Engineer: How can a small protein grip a surface that mixes greasy side chains with acidic ones and exposed backbone? Our target is the tRNA-binding domain of the phenylalanine–tRNA ligase beta subunit from Mycoplasmoides gallisepticum.

Target: FSMIDYLIIGKIFTIKKHPHAEKLNICSIQISDNKFINIISDSPNLFDQTKVLNKYVIVAMEGAELPNGITVINRDIRGMNSSGLLCSYADLNPQSSEYLSEYDSKNIIILDKANLGDTEVY

Starting minibinder, 83 residues: MTKRKLIMERLISFLFFKKLVENDKEDKDYKGLEIEFDPENDRVLLKKPGKKPKWINFEEYEKLQERFLRRRRERNERKKKKQ

Predicted starting complex, target first:
């Protein structure tokens, strides 16, 4: 079971600030035509909603073992559900800090064009 | 490796390189280069100021990527020696 088997393309539907943590955002992510999940993220680029809303993201579903040693689990974070991880450059490429600033490496990867839940176009 | 896995691996690698190359202001050979991946046709679109957009196949793209990353690593190593 490679990490790739747990990655899907999703679409950022809404972003709201976490009521109890100012650096966290609660994201509603569309993963298929009629299915949405919530993902909580501290990634810096989520605070500029004009650049990320309705854009596509790489979602790591529960069970993914990322190259940075993180295993994705569904859990509550400060009382709010998180059902996956929005992948940053740092999550998917352990060498990202060698080439990118710390800020850029923690940014969520944003795609302008993609199909929901379909990897054939990815 | 399945087609899905190959496409996703190529996409992840492509997005990392795209972030690096489009933000790099020091490599004169790549300055102003913008790239787009077309996974259905296994090709990459190169866009550079003052030039017509050009499609290259993925093999040619991998050579372009390898050259950039090598030059970037060499530049980073020179910067570390100055510290």
């Amino acid at each position: 079971f490679s990490m790739i088997d747990y990655l899907i393309i999703g679409k950022i539907f809404t972003i709201k600030k976490h009521p109890h943590a100012e650096k966290l955002n609660i994201c509603s992510i569309q993963i298929s035509d009629n299915k949405f999940i919530n993902i909580i993220s501290d990634s810096p680029n989520l605070f500029d909603q004009t650049k990320v809303l309705n854009k596509y993201v790489i979602v790591a579903m529960e069970g993914a073992e990322l190259p940075n040693g993180i295993t994705v689990i569904n859990r509550d974070i400060r009382g709010m559900n998180s059902s996956g991880l929005l992948c940053s450059y740092a999550d998917l490429n352990p060498q990202s800090s060698e080439y990118l600033s710390e800020y850029d490496s923690k940014n969520i990867i944003i795609l302008d064009k993609a199909n929901l839940g379909d990897t054939e176009v990815y | 490796m399945t087609k899905r896995k190959l496409i996703m691996e190529r996409l992840i690698s492509f997005l990392f390189f795209k972030k690096l190359v489009e933000n790099d202001k020091e490599d004169k050979d790549y300055k102003g280069l913008e790239i787009e991946f077309d996974p259905e046709n296994d090709r990459v679109l190169l866009k550079k100021p003052g030039k017509k957009p050009k499609w290259i196949n993925f093999e040619e793209y991998e050579k372009l990527q390898e050259r950039f990353l090598r030059r970037r690593r060499e530049r980073n190593e020179r910067k570390k020696k100055k510290q």

Analyst: All structures and binding effects here are predicted, not measured. The binder meets the target mainly through its first helix, with help from its second.

Engineer: Binder Arg4 hydrogen-bonds to target Leu7's backbone, and Phe16 rests against target Asn93, Ser96, Tyr99 and Leu100. How does Arg4Val/Phe16Trp, in the first helix, fare?

Analyst: Predicted binding is greatly impaired. Valine loses the hydrogen bond, and tryptophan keeps only target Asn93 and Tyr99. Either loss could contribute.

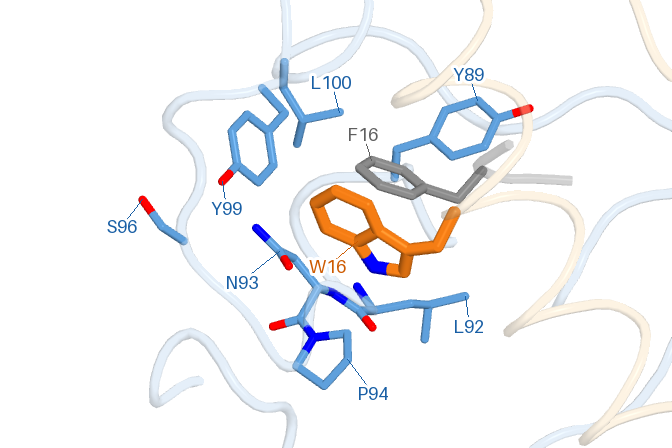
Phe16Trp near target Asn93 and Tyr99, with the old side chain gray, the new orange and target residues blue. Throughout, dashed lines are the polar contacts of just the one model drawn; the description keeps to bonds found in a majority of the models.

Engineer: Binder Lys5 touches target Ile4 and forms a salt bridge with target Asp5. How well does Arg4Glu/Lys5Thr bind?

Analyst: About as well as before, by prediction. The salt bridge and Arg4's bond disappear, but the pose shifts, and new packing by binder Leu11 and Phe16 may compensate. The start remains the working design.

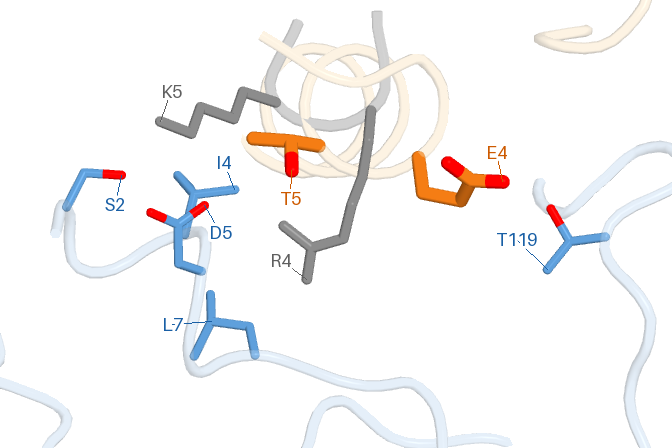
Arg4Glu/Lys5Thr near target Ile4, Asp5 and Leu7.

Engineer: Also in the first helix, Ile7 grazes target Thr119, while Asn23 has no steady partner. Would Ile7Arg/Asn23Lys mature affinity?

Analyst: Yes, predicted affinity rises, and this becomes the working design. Arg7 makes little contact, but Lys23 lies against target Leu100 and pairs with Asp104, suggesting that complementary charge helps.

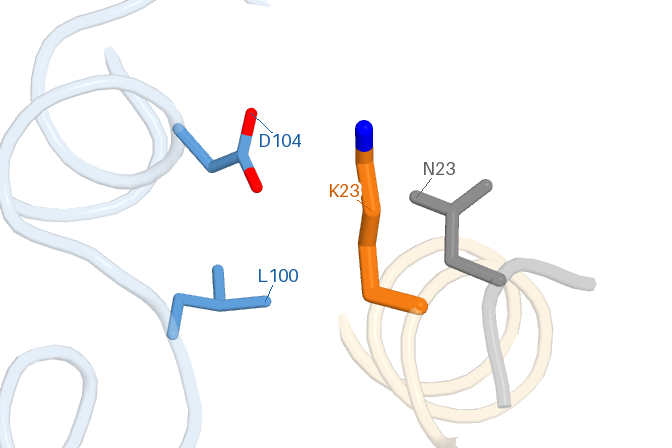
Asn23Lys beside target Leu100 and Asp104.

Engineer: Lys23Glu/Asn76Arg changes that lysine and a second-helix residue skimming target Glu98 and Tyr99. What happens to complex formation?

Analyst: It is predicted to be disfavoured. Glu23 loses the salt bridge and may be repelled by target Asp104, while Arg76 hardly reaches target Glu98.

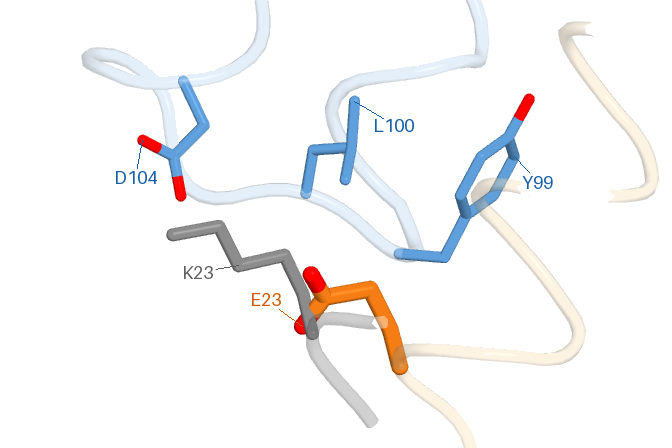
Lys23Glu beside target Tyr99, Leu100 and Asp104.

Engineer: In a binder loop, Pro39 touches target Asn115, Leu116 and Gly117, and Glu40 bonds to target Asp118's backbone. Characterise Pro39Asp/Glu40Gln.

Analyst: Modelled binding is impaired. The loop largely lets go and the pose shifts, perhaps because proline's rigidity or the backbone bond is lost.

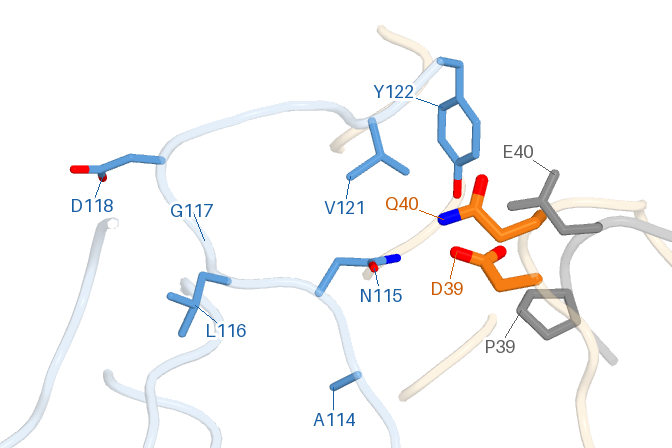
Pro39Asp/Glu40Gln near target Asn115 through Asp118.

Engineer: Binder Ile12 meets target Leu92, and Phe16 now meets target Asn93 and Ser96. How well does Ile12Val/Phe16His bind?

Analyst: Far less well, by prediction. No reliable pose emerges, so reduced hydrophobic packing is only a guess.

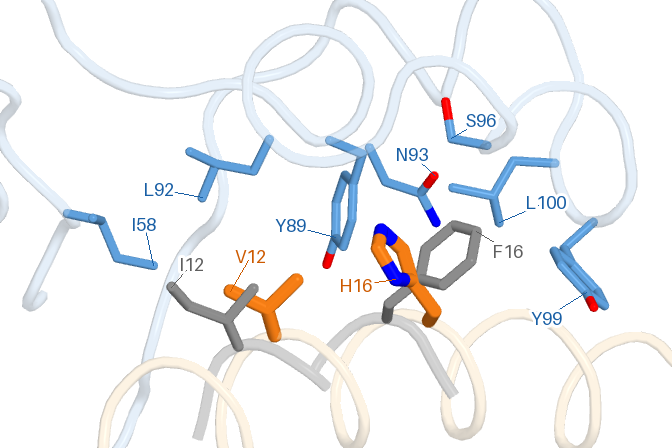
Ile12Val/Phe16His near target Leu92, Asn93 and Ser96.

Engineer: Binder Leu11 sits against target Leu111. Would Leu11Phe/Phe16Tyr mature affinity?

Analyst: No, computed affinity erodes sharply. Again the binder cannot be placed with confidence. The larger side chains may crowd the interface.

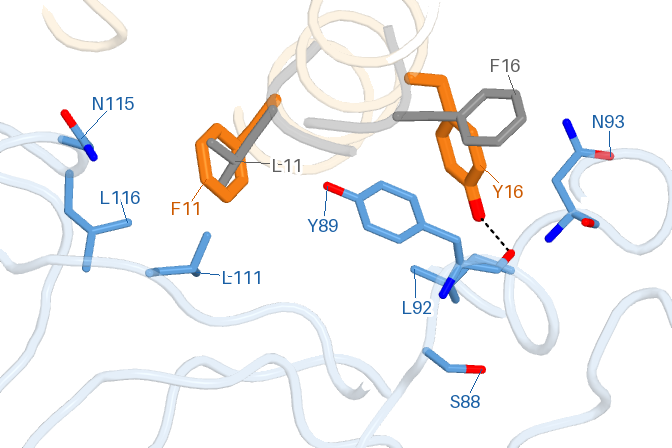
Leu11Phe/Phe16Tyr near target Tyr89, Leu92 and Leu111.

Engineer: Binder Arg4 now bonds to the backbone of target Ile4 and Leu7, and Glu9 touches that Ile4. What does Arg4His/Glu9Asp do to complex formation?

Analyst: It is predicted to be strongly disfavoured. His4 meets target Tyr122 in a shifted pose, and Asp9 scarcely reaches target Ile4. Binder Lys5 and Met8 also leave Ile4, suggesting this end of the helix loosens.

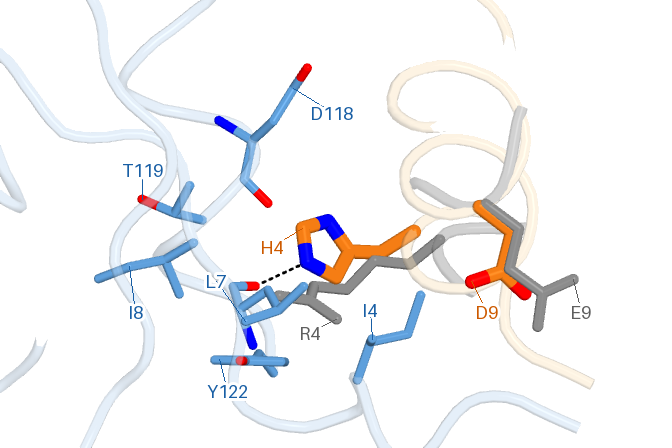
Arg4His/Glu9Asp near target Ile4, Leu7 and Tyr122.

Engineer: Binder Leu20 contacts target Tyr99 and Leu100, while Ile35, on a binder strand, has no lasting contact. Characterise Leu20Val/Ile35Gln.

Analyst: Predicted binding improves, and both mutations carry forward. Val20 keeps both partners, binder Phe16 reaches them too, and binder Arg73 hydrogen-bonds to Tyr99, although Glu40 leaves target Asp118. The smaller valine may let its neighbours settle closer.

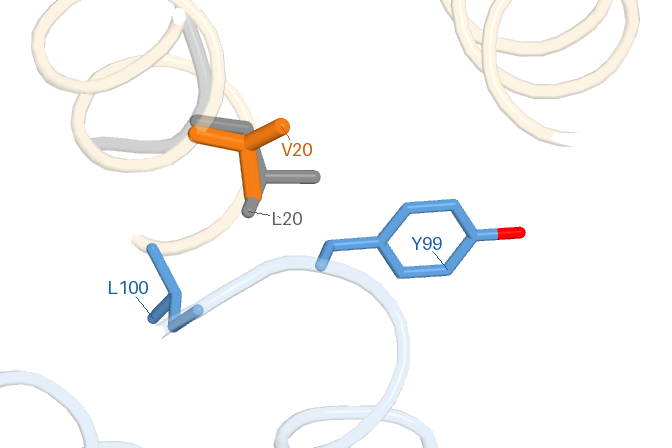
Leu20Val beside target Tyr99 and Leu100.

Engineer: Binder Leu11 still touches target Leu111, and Lys23 pairs with target Asp104. How well does Leu11Trp/Lys23Tyr bind?

Analyst: It is expected to bind less well. Trp11 reaches more hydrophobic residues, and Tyr23 hydrogen-bonds to target Leu100 and Asp104. Losing the salt bridge and some packing by binder Leu15 and Phe16 may outweigh that.

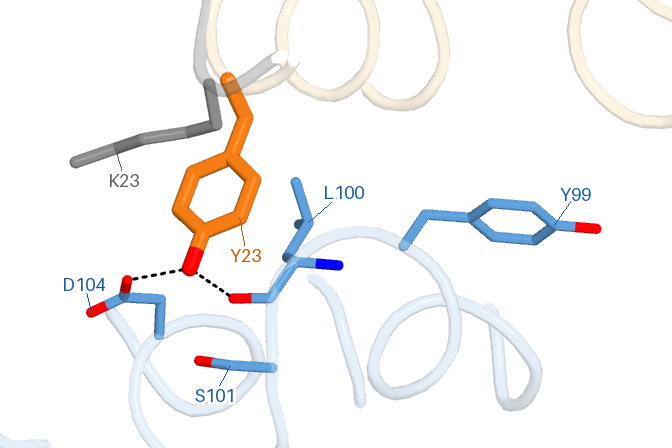
Lys23Tyr beside target Tyr99, Leu100 and Asp104.

Engineer: Binder Met8 lies on target Ile4 and Leu7, and Phe16 spans target Asn93, Gln95, Ser96, Tyr99 and Leu100. Is Met8Phe/Phe16Ala affinity-maturing?

Analyst: No, predicted affinity falls steeply. Phe8 gains partners, but Ala16 touches only target Tyr89 and Tyr99, and the pose moves. Added bulk at 8 apparently cannot replace the ring at 16.

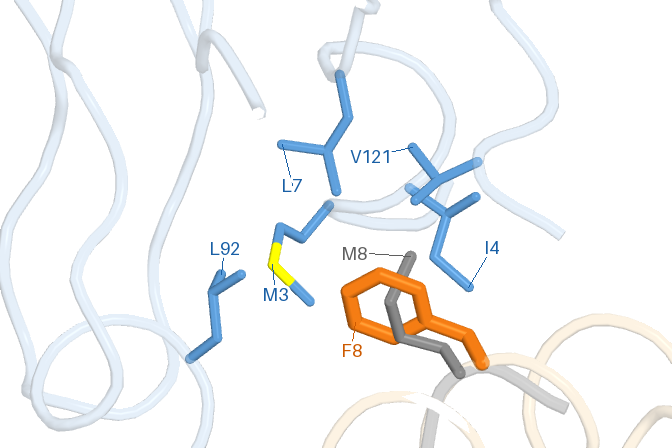
Met8Phe near target Ile4, Leu7 and Leu92, with the old binder laid onto the new pose.

Engineer: Binder Pro39 now has no steady contact. How does Phe16Thr/Pro39Met affect complex formation?

Analyst: It is predicted to be heavily disfavoured. Met39 finds no partner. Thr16 bonds to target Asn93 and touches Ser96, probably a poor exchange for the ring's broad packing.

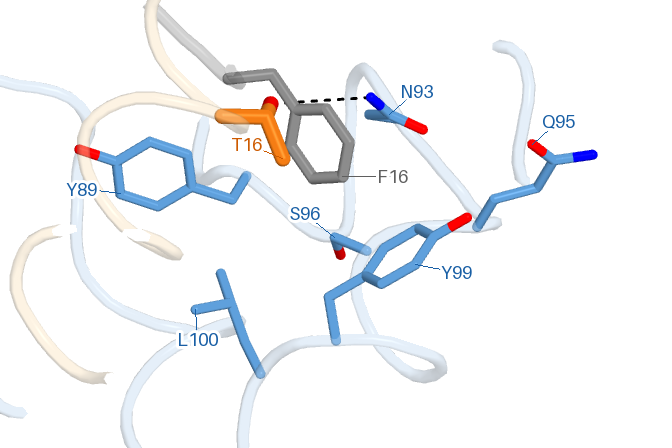
Phe16Thr near target Asn93, Ser96 and Tyr99.

Engineer: Binder Lys19 leans on target Tyr89 and Leu100. Arg72, in the second helix, touches target Tyr99 and bonds to its backbone. Characterise Lys19Gly/Arg72Asn.

Analyst: Computed binding is severely impaired. Asn72 keeps the contact without the bond. Gly19 gives up most of its packing and may destabilise the helix.

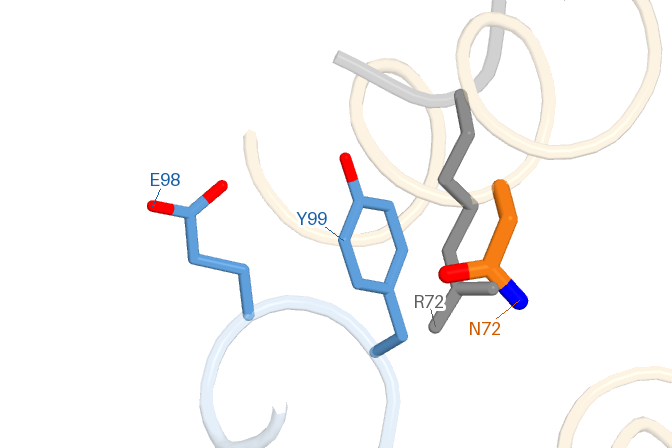
Arg72Asn beside target Glu98 and Tyr99.

Engineer: With binder Ile12 on target Leu92 and Phe16 in its usual patch, how well does Ile12Tyr/Phe16Gln bind?

Analyst: Much less well, the prediction says. Tyr12 retains Leu92, but Gln16 reaches only target Asn93 and Ser96. Lost aromatic packing is a plausible cause, though contacts also drop along the helix.

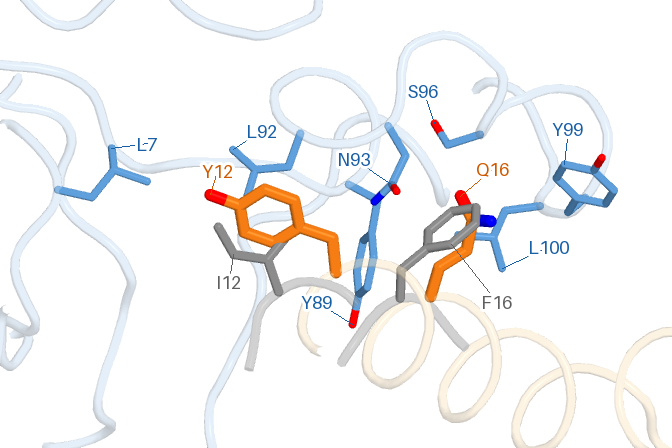
Ile12Tyr/Phe16Gln near target Leu92, Asn93 and Ser96.

Engineer: Binder Arg73 touches and hydrogen-bonds to target Tyr99. Would Phe16Trp/Arg73Lys mature affinity?

Analyst: No, predicted affinity stays flat. Lys73 only brushes Tyr99, but Trp16 covers most of the old patch and bonds to target Ser96. Tryptophan seems tolerable here, unlike in the earlier candidate with Arg4Val.

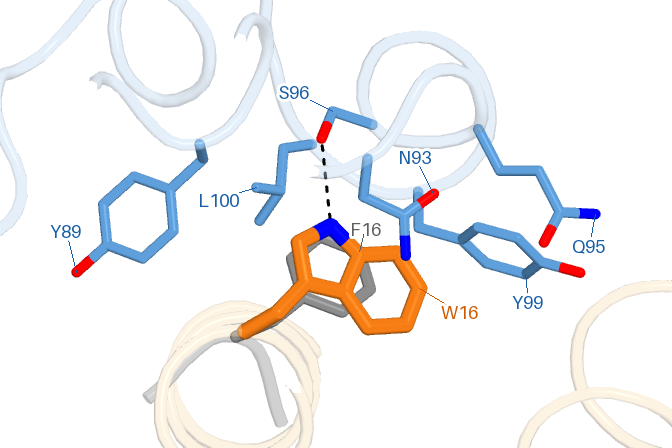
Phe16Trp near target Tyr89, Ser96 and Tyr99.

Engineer: Binder Lys19 contacts target Tyr89 and Leu100, and second-helix Leu69 contacts target Tyr99. What does Lys19Phe/Leu69Val do to complex formation?

Analyst: It is predicted to leave it unaffected. Both keep their partners, and Phe19 adds target Asp104, suggesting that position 19 needs bulk more than charge.

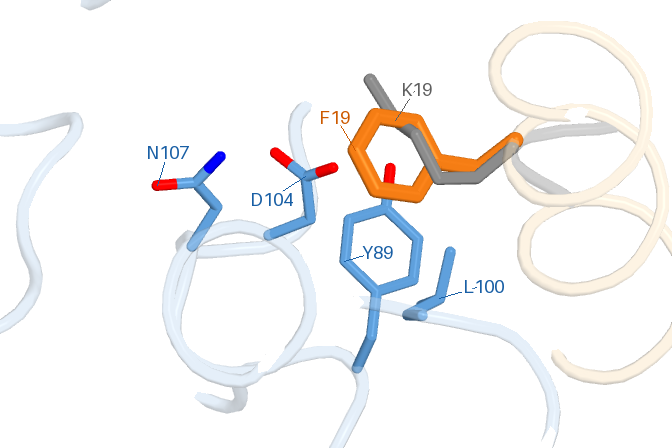
Lys19Phe near target Tyr89, Leu100 and Asp104.

Engineer: Binder Leu11 and Ile12 rest on target Leu111 and Leu92 respectively. Characterise Leu11Gln/Ile12Glu.

Analyst: Modelled binding is greatly impaired. Gln11 moves to target Val121 and Tyr122, while Glu12 stays on Leu92 and bonds to target Asn93. Burying polar groups against leucines probably costs more than that bond repays.

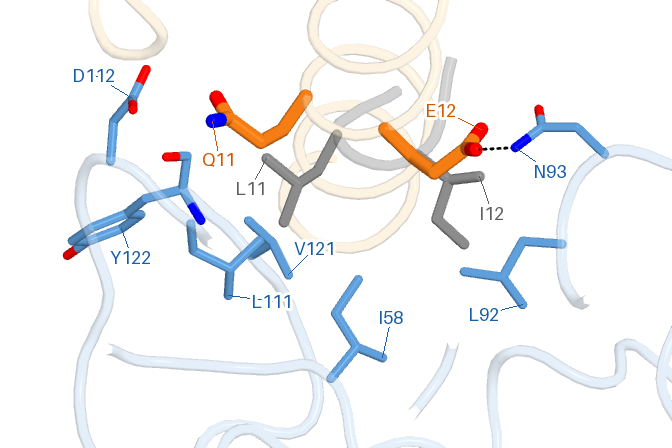
Leu11Gln/Ile12Glu near target Leu92, Asn93 and Leu111.

Engineer: Binder Lys5 pairs with target Asp5, and Arg72 bonds to target Tyr99's backbone. How well does Lys5Gln/Arg72Ile bind?

Analyst: Better than before, by prediction, making it the working design. Gln5 hydrogen-bonds to target Asp5, Ile72 lies against Tyr99, and binder Phe16 gains target Tyr89. A hydrophobic neighbour may suit Tyr99's ring, but neither mutation is tested alone.

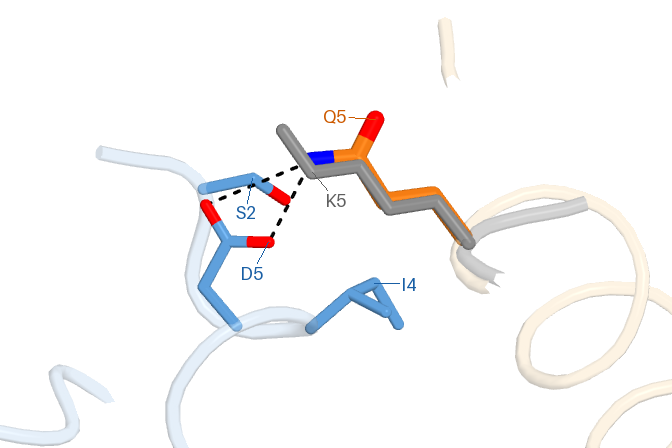
Lys5Gln beside target Ser2, Ile4 and Asp5.

Engineer: Binder Arg4 holds the backbone of target Ile4 and Leu7, and Lys23 pairs with target Asp104. Is Arg4Trp/Lys23Ala affinity-maturing?

Analyst: No, computed affinity stays level, and the candidate is not kept. Both new residues make only faint contact, but binder Lys19 takes over the salt bridge, which may compensate.

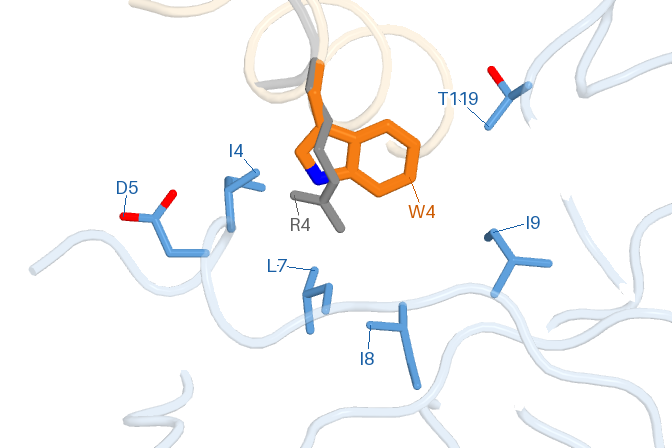
Arg4Trp near target Ile4, Leu7 and Thr119.

Engineer: Which design is best overall?

Analyst: Lys5Gln/Ile7Arg/Leu20Val/Asn23Lys/Ile35Gln/Arg72Ile is predicted to bind far better than the start, with a confidently modelled interface in which binder Arg7 also pairs with target Asp118.

Its sequence: MTKRQLRMERLISFLFFKKVVEKDKEDKDYKGLEQEFDPENDRVLLKKPGKKPKWINFEEYEKLQERFLRRIRERNERKKKKQ

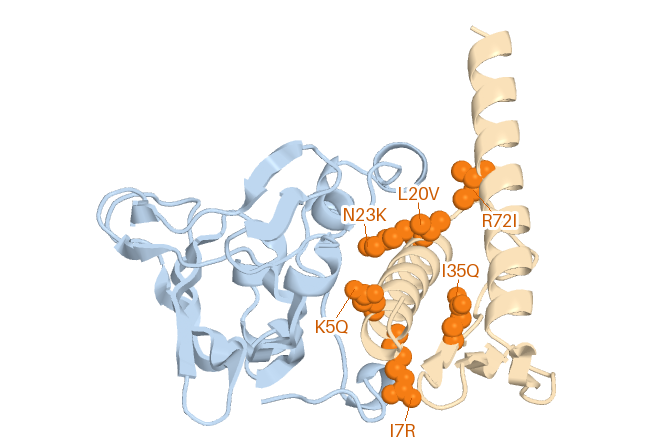
The final complex, with the target pale blue, the binder pale orange and side chains changed from the start as orange spheres.

Engineer: What does this target want from a binder?

Analyst: The predictions favour a hydrophobic helix face, with binder Met8, Leu11, Ile12 and Leu15 covering target Ile4, Leu7, Leu92 and Leu111. They favour phenylalanine at binder position 16, with tryptophan tolerated in one setting, and binder Val20, Leu69, Ile72 and Arg73 around target Tyr99. At the edges, they favour a substantial side chain at 19, a lysine within reach of target Asp104, and Gln5 bonding to target Asp5. Binder Arg4 holds target backbone but is sometimes replaceable.

Because the mutations come in pairs, individual blame is uncertain. Still, the predictions argue against small or polar residues at 16, polar or bulky aromatic residues at 11 and 12, glycine at 19 and an acid at 23.